Mutating a nanobody against a CBS domain protein

The target is a CBS domain-containing protein from Glycomycetaceae. The site is a patch of helix and loop where two phenylalanines lie near two acidic residues, followed by a stretch of prolines and glutamines.

Target sequence, possibly one domain of the protein: MATARDLMHSHAHCIQAHDTAGNAARMLAEHDIGALPICDAEGVIKGILTDRDLAIQVMAAGFDPEAFEVGDLPQQPILVLAEVDEDADLVLAKMSENQVRRVPVVEAGAVVGMISQADVALTMPEPIVGEVVGAVSASR

Starting nanobody, numbered sequentially rather than by an antibody scheme: QVQLQESGGGLVQAGGSLRLSCAVSGIIFSESNMYWYRQAPGKQRELVAIINDTGKILYADSAKGRFTISRDNTKNTVYLQMDNLKPEDTAVYYCNAANEIGQYWGQGTQVTVSS

Folding the sequences together gives this model.
């Protein structure tokens, strides 16, 4: 069965909480990614920011992106993570149950990748998606 | 059990002032980032001001020069002093706290600024 490693977009990019929203935006652009883990000085993941967080919370409100530290973004109520060897269907269930669109993937405490809902749609065959929807609808 | 309770809203004439308070319990207040948001009818909730756990303050453009956020860690309370109020400041104002465990919302307090 597929694992988180099979679903994830591999990268080890992490931004420090004291770094700026401007630098976060530059990292997202440089690496062509839509989300970035936020880590403390020990490399422990403390949150995740998205390009939408920067656009809506920082830019649209008129905050200065060079003064706005990413650690000051409101964090999600639950930080949802996946272990690299975790079953893919368990990760997908966690995404649905916690209503998160992105899940950082960790190996031995270090960030090794990110799973996005968009990546799942591109990776998973349509019959698998239709099978899940069909099973829920047919349970009568 | 985490509770955030806003107070100090009401009806005020343009040019007037209000002081909002948010009393917080059930979390370690001194380690929490505190936020004020507002939501006008038919609009998305918007971030107005931030005061983080070290006392660093940031304001949105709409608030700069007119609003002052502050906190009192001995009373577990965050404040928003709103001066020179305008009709466009009419909204429900929400207190929000965030820390490593979660993000918590108050029920909101209505601010109405008449012309």
């Amino acid at each position: 069965m597929a694992t988180a490693r099979d679903l994830m977009h591999s990268h080890a990019h992490c931004i420090q909480a004291h770094d700026t929203a401007g630098n976060a935006a530059r990292m997202l652009a440089e690496h062509d990614i839509g989300a970035l883990p936020i880590c403390d000085a020990e490399g422990v993941i403390k949150g995740i920011l998205t390009d939408r967080d920067l656009a809506i919370q920082v830019m649209a409100a008129g905050f200065d992106p060079e003064a706005f530290e990413v650690g000051d973004l409101p964090q999600q109520p639950i930080l949802v993570l996946a272990e690299v060897d975790e079953d893919a269907d368990l990760v997908l269930a966690k995404m649905s149950e916690n209503q998160v669109r992105r899940v950082p993937v960790v190996e031995a405490g270090a960030v090794v990748g990110m799973i996005s809902q968009a990546d799942v749609a591109l990776t998973m065959p349509e019959p698998i998606v239709g099978e899940v929807v069909g099973a829920v609808s047919a349970s009568r | 059990q985490v509770q955030l309770q806003e107070s100090g809203g009401g009806l005020v004439q343009a040019g007037g002032s209000l002081r909002l308070s948010c009393a917080v319990s059930g979390i370690i207040f001194s380690e929490s980032n505190m936020y004020w948001y507002r939501q006008a009818p038919g609009k998305q909730r918007e971030l107005v001001a931030i005061i983080n756990d070290t006392g660093k303050i940031l304001y949105a453009d709409s608030a700069k020069g007119r609003f002052t956020i502050s906190r009192d860690n001995t009373k577990n309370t965050v404040y928003l002093q709103m001066d020179n109020l305008k009709p466009e400041d009419t909204a429900v104002y929400y207190c929000n706290a965030a820390n490593e465990i979660g993000q918590y919302w108050g029920q909101g307090t209505q601010v109405t600024v008449s012309s």

At the start, binder L47, I50, L58 and A60 gather around target F63, with I50 and L58 also reaching target F68. Binder K56 forms salt bridges with target E69 and D72, while binder N52 hydrogen-bonds to D72 and binder Y35 to its backbone. All structures and changes in binding here are computed, and none is measured. Each step mutates the baseline, the best design so far.

Step 1 makes Y35F/Y59K, and predicted binding is far weaker. In the baseline, Y35 of CDR1 rests on target D72 and P74, while binder Y59 only grazes target F63. The variant cannot be placed reliably on the target. Phenylalanine lacks the hydroxyl for bonding to the D72 backbone, a plausible cause, although Y59K may contribute.

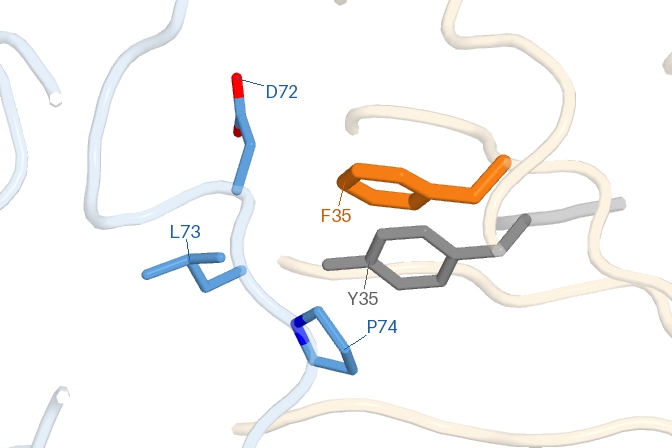
Y35F is shown with the old side chain gray, the new one orange, and target D72, L73 and P74 blue. Throughout, dashed lines are the polar contacts of just the one model drawn; the text counts only contacts that most of the models share.

Step 2 tries Y35K/N52R, which ranks about the same and is not kept. Salt bridges replace hydrogen bonds: K35 pairs with target D72, and R52 with target E69 and D72. The pose shifts, so binder Y37 takes over the bond to the D72 backbone while binder I50 leaves both target phenylalanines. Positive charge suits this acidic patch, but the gains and losses seem to cancel.

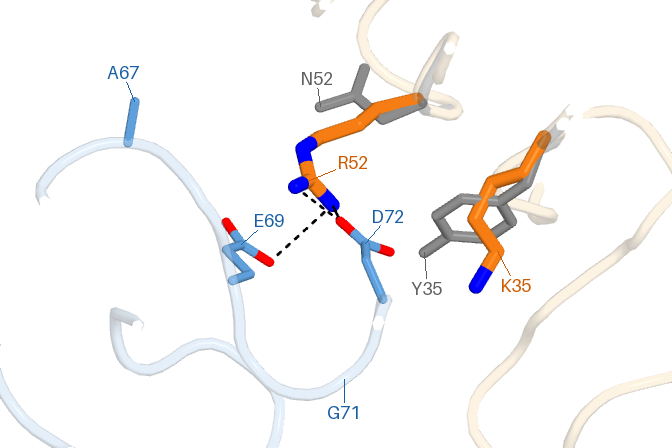
Y35K/N52R appears near target E69 and D72, with the old binder laid onto the new pose.

Step 3, K56L/G102L, gives a far poorer predicted binder. K56 in CDR2 bridges target E69 and D72 and bonds to the backbone of target A67, none of which a leucine side chain can do. Binder G102 in CDR3 hardly reaches target P77. No dependable pose emerges, and either lost charge or a less flexible loop could be responsible.

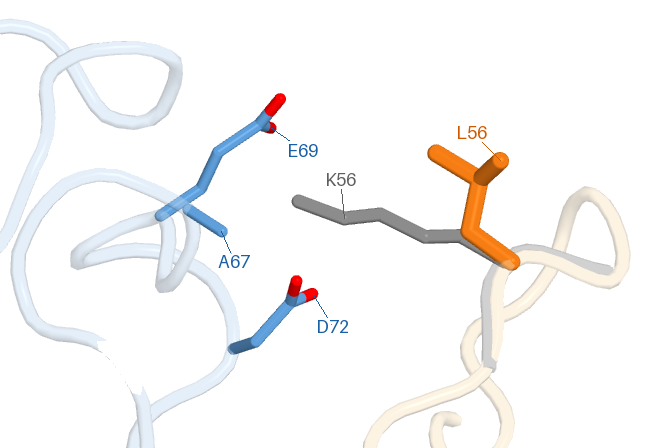
K56L is laid onto the earlier pose beside target A67, E69 and D72.

With K56G/L58K in step 4, predicted affinity decreases. G56 makes no lasting contact with the target. K58, also in CDR2, stays on target F63 and gains a salt bridge to target D72, but gives up target F68. Relocating the lysine apparently does not make up for the contacts lost at both positions.

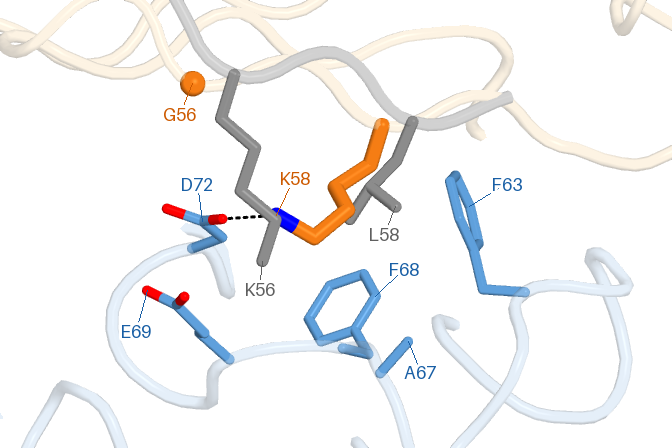
K56G/L58K is shown with target F63, F68, E69 and D72.

Step 5 introduces K56V/I101L and ranks far worse. Valine is short and uncharged, so it cannot reproduce the salt bridges to target E69 and D72, and the pose becomes uncertain. Since binder I101 only brushes target P77, losing the lysine is the likelier cause.

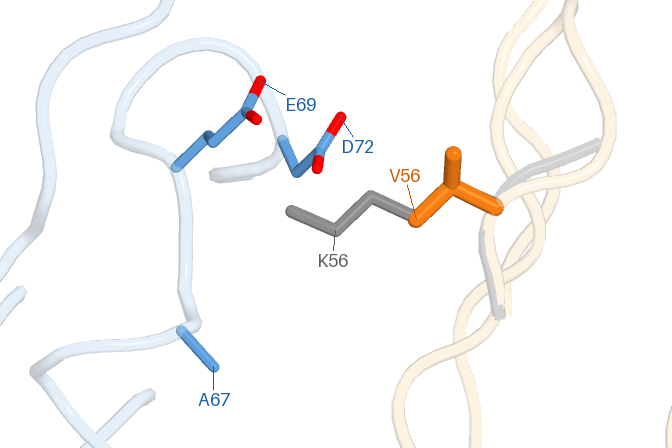
K56V is overlaid on the earlier pose near target A67, E69 and D72.

Step 6 makes D53S/I101M, and predicted binding is stronger, so this becomes the baseline. Binder position 53 has no stable target contact before or after, and M101 skims target P77 as isoleucine did. Binder K56 gains packing against target E69. Removing a negative charge from a loop facing an acidic patch may help, but the contacts do not clearly explain the gain.

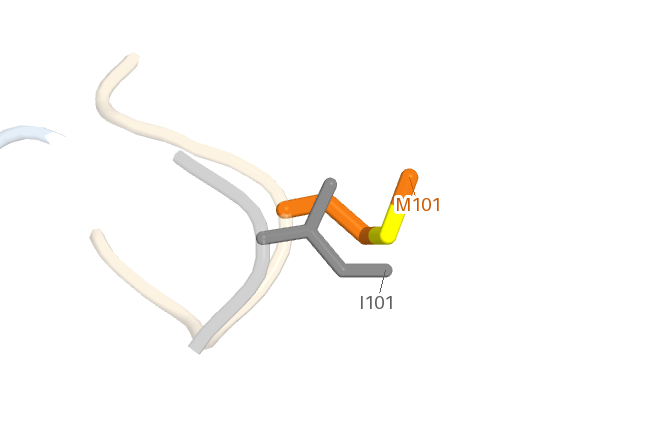
I101M is shown with no target residue close enough to draw.

In step 7, Y35W/L58K is predicted to destabilize the complex greatly. Baseline Y35 bonds to the target D72 backbone, and L58 lies against target F63, A67 and F68. The variant has no trustworthy pose. Tryptophan adds bulk and lacks the hydroxyl, while lysine puts charge beside aromatic rings, so either could be at fault.

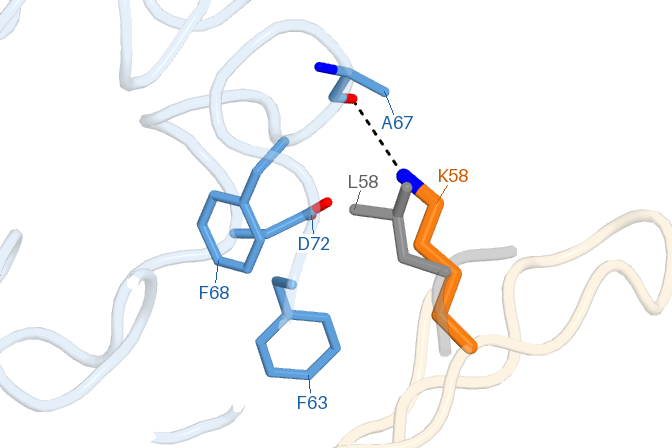
L58K is shown with target F63, A67, F68 and D72.

Step 8 tries M101V/Q103L, and predicted affinity increases. Both CDR3 mutations join the baseline. Where Q103 only grazes target P74, Q75 and Q76, L103 settles against all three, and V101 remains at the fringe of target P77. Leucine suits a proline ring and the nonpolar parts of glutamines, so this packing probably helps, though neither mutation is tested alone.

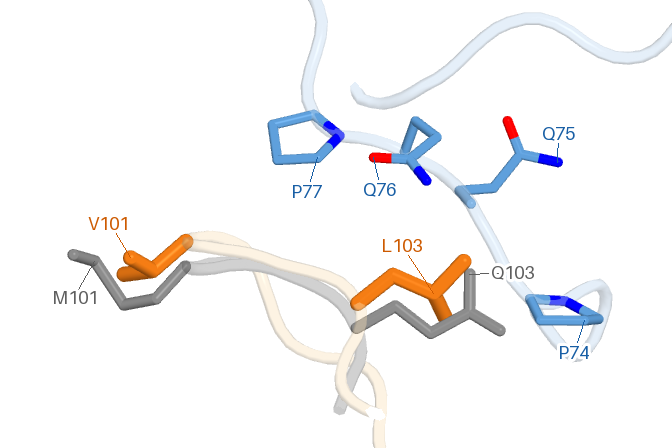
M101V/Q103L appears alongside target P74, Q75, Q76 and P77.

Step 9, K56W/L58Q, yields a much poorer predicted binder. Tryptophan cannot form the lysine's salt bridges with target E69 and D72, and glutamine brings an amide to where leucine covers target F63 and F68. With two contact points altered and no reliable pose, their effects cannot be separated.

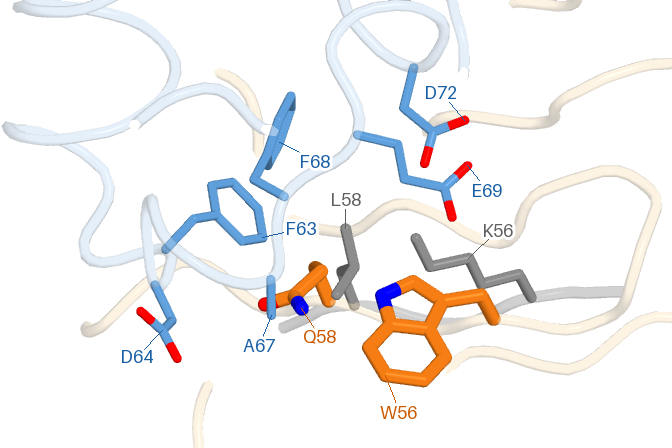
K56W/L58Q is shown with target F63, F68, E69 and D72.

Step 10 makes L58I/G102A, and predicted binding is much weaker. Both mutations look mild, yet the pose is no longer well defined. Isoleucine branches closer to the backbone and may fit target F63 and F68 less well. G102 has only marginal contact with target P77, but glycine may permit a loop shape that alanine disfavors.

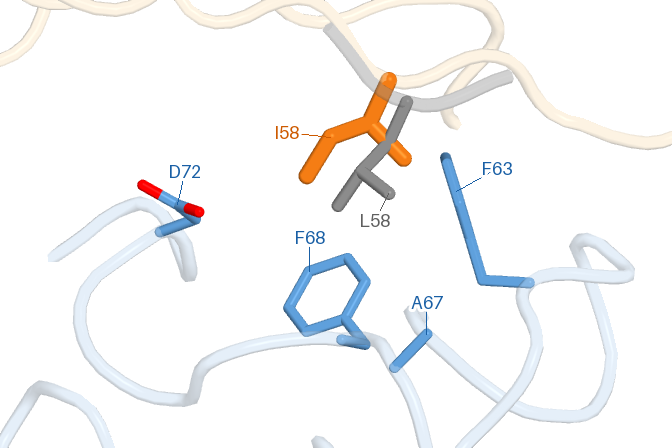
L58I appears beside target F63, A67, F68 and D72.

In step 11, S30R/I50F/N52L is predicted to stabilize the complex, and all three mutations carry forward. In CDR2, I50 contacts target F63 and F68, whereas F50 lies against target F68 and D72. L52 keeps the packing on D72 but gives up the hydrogen bond. Binder position 30 makes no persistent contact either way.

The neighbors adjust too. Binder L47 reaches target F68, binder K56 loses its bond to target A67 but leans on D72, and the backbone bond of binder D61 moves from target A61 to G62. Improved packing may outweigh the lost hydrogen bonds, although no single mutation can take the credit.

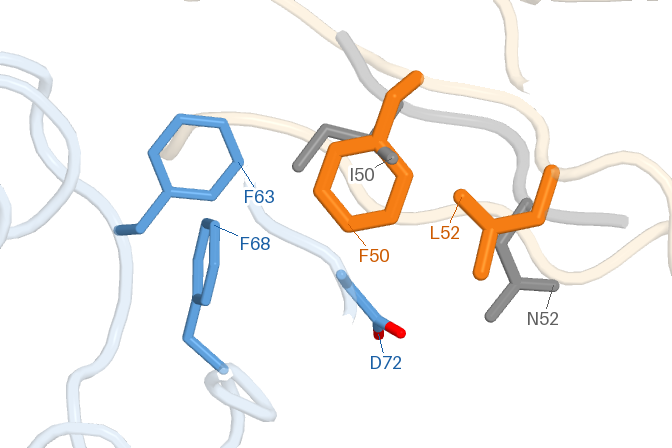
I50F/N52L is shown with target F63, F68 and D72.

Step 12 introduces L58F/L103I and ranks far below the new baseline. L58 sits against target F63 and F68, and L103 against target P74 through Q76. Both replacements are hydrophobic, yet no convincing pose results, which suggests that shape matters at one or both positions.

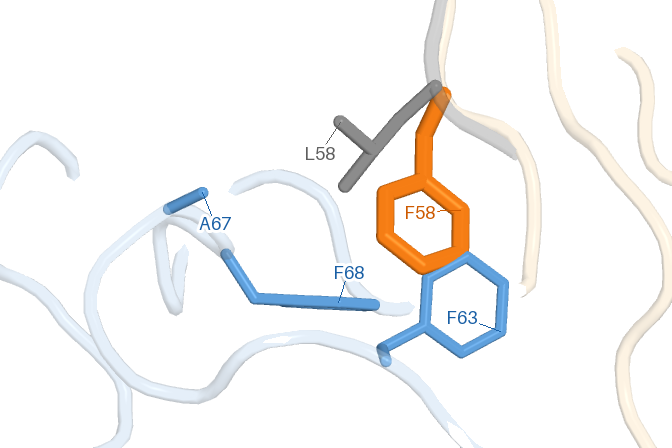
L58F is laid onto the earlier pose beside target F63, A67 and F68.

With L52K/L58W in step 13, predicted affinity decreases sharply. Lysine could in principle pair with target D72, which L52 touches, but the pose is too uncertain to tell. Tryptophan may simply be too large for leucine's place against target F63 and F68.

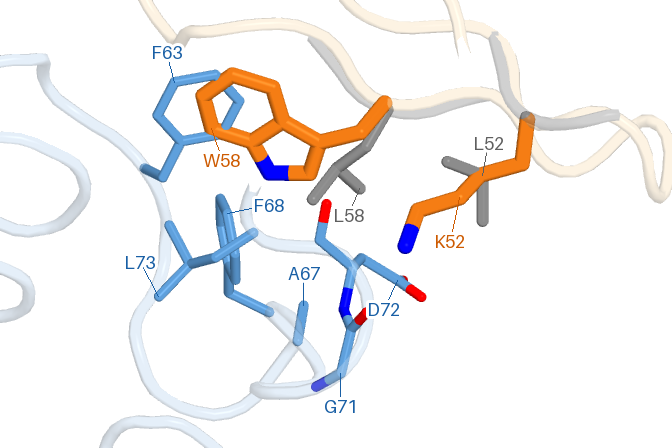
L52K/L58W is overlaid on the earlier pose near target F63, F68 and D72.

Step 14, L52M/L103F, is a poorer predicted binder. M52 still touches target D72, and F103 still covers target P74 through Q76, but binder A98 loses its contact with P74. The larger ring may displace that part of CDR3, or the more flexible methionine may fit less snugly.

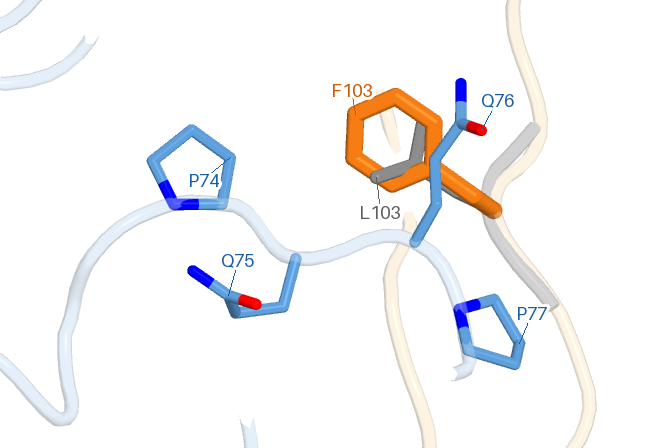
L103F is shown with target P74, Q75, Q76 and P77.

Step 15 tries F50V/K56R, and predicted binding is far weaker. Valine offers much less surface than F50 presents to target F68 and D72. Arginine keeps the charge that K56 directs at target E69 and D72, but with different geometry. The variant finds no dependable pose, so preserving that charge is apparently not enough.

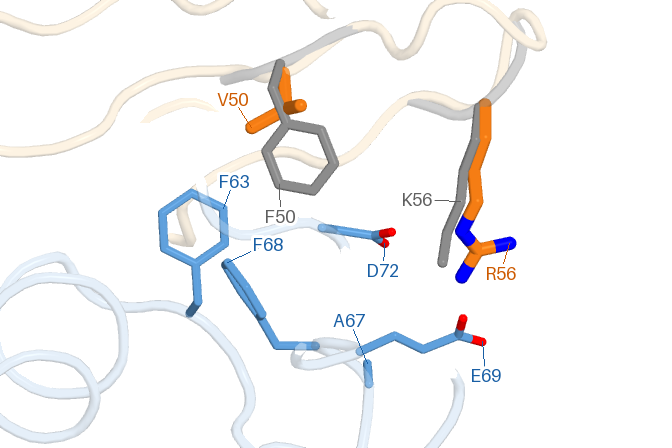
F50V/K56R is laid onto the earlier pose beside target F68, E69 and D72.

Step 16 makes L58N/Y59F, and predicted affinity is essentially unchanged, so the baseline stays. N58 keeps target F63 but loses target F68, while F59 brushes F63 as tyrosine did. Leucine is therefore not indispensable here. Asparagine branches at the same carbon as leucine, so shape may matter more than hydrophobicity, unless Y59F offsets a loss.

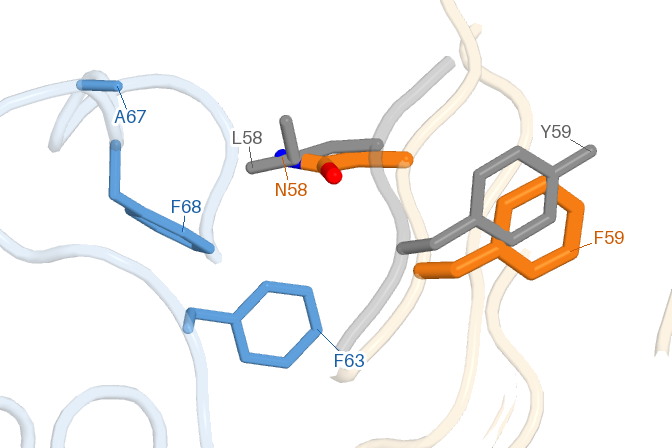
L58N/Y59F appears with target F63, A67 and F68.

In step 17, Y35L/G102S ranks far worse. Baseline Y35 bonds to the target D72 backbone and rests on target L73 and P74, while G102 scarcely meets target P77. The variant cannot be positioned with confidence. Leucine offers no polar link to D72, a likely cost, and serine may also constrain CDR3.

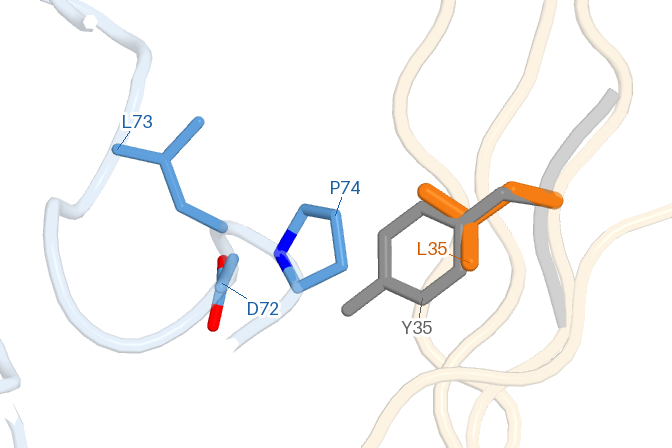
Y35L is overlaid on the earlier pose near target D72, L73 and P74.

The best design is the baseline from step 11, which differs from the start by S30R/I50F/N52L/D53S/I101V/Q103L. It is a far better predicted binder than the starting nanobody, and its interface is modelled with confidence.

Final sequence: QVQLQESGGGLVQAGGSLRLSCAVSGIIFRESNMYWYRQAPGKQRELVAFILSTGKILYADSAKGRFTISRDNTKNTVYLQMDNLKPEDTAVYYCNAANEVGLYWGQGTQVTVSS

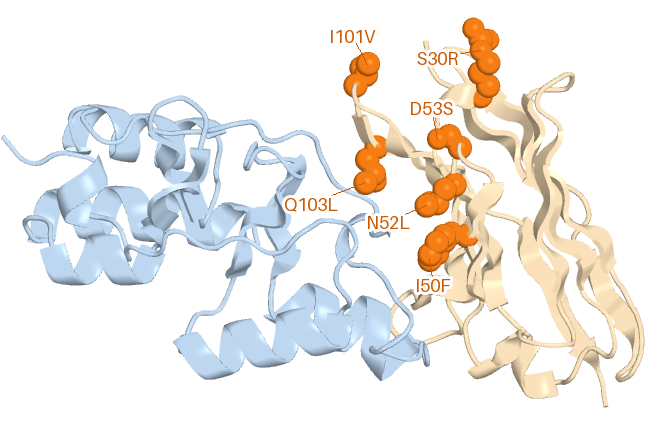
The whole final complex is shown with the target pale blue, the binder pale orange and the side chains that differ from the start as orange spheres.

Against this target, the predictions favor polar anchors surrounded by well-fitted nonpolar side chains, though every lesson comes from mutations made in combination. At target E69 and D72, they favor lysine at binder 56 for salt bridges and tyrosine at binder 35 for a bond to the backbone. The only tolerated replacement for Y35 is lysine, alongside N52R, and it keeps a polar link to D72.

Around target F63, F68 and D72, the favored packing comes from binder L47, F50, L52, L58 and A60. The binder's framework adds hydrogen bonds from Y37 to target Q57 and from the D61 backbone to target G62. At target P74 through Q76, the predictions prefer leucine at binder 103, supported by binder A98 on P74.

In the binder, they disfavor replacing K56, putting a nonpolar side chain at 35, and putting a long, aromatic or beta-branched one at 58. Every variant that replaces G102 also ranks far worse, always with a second mutation at a contact position, so keeping that glycine is the cautious choice.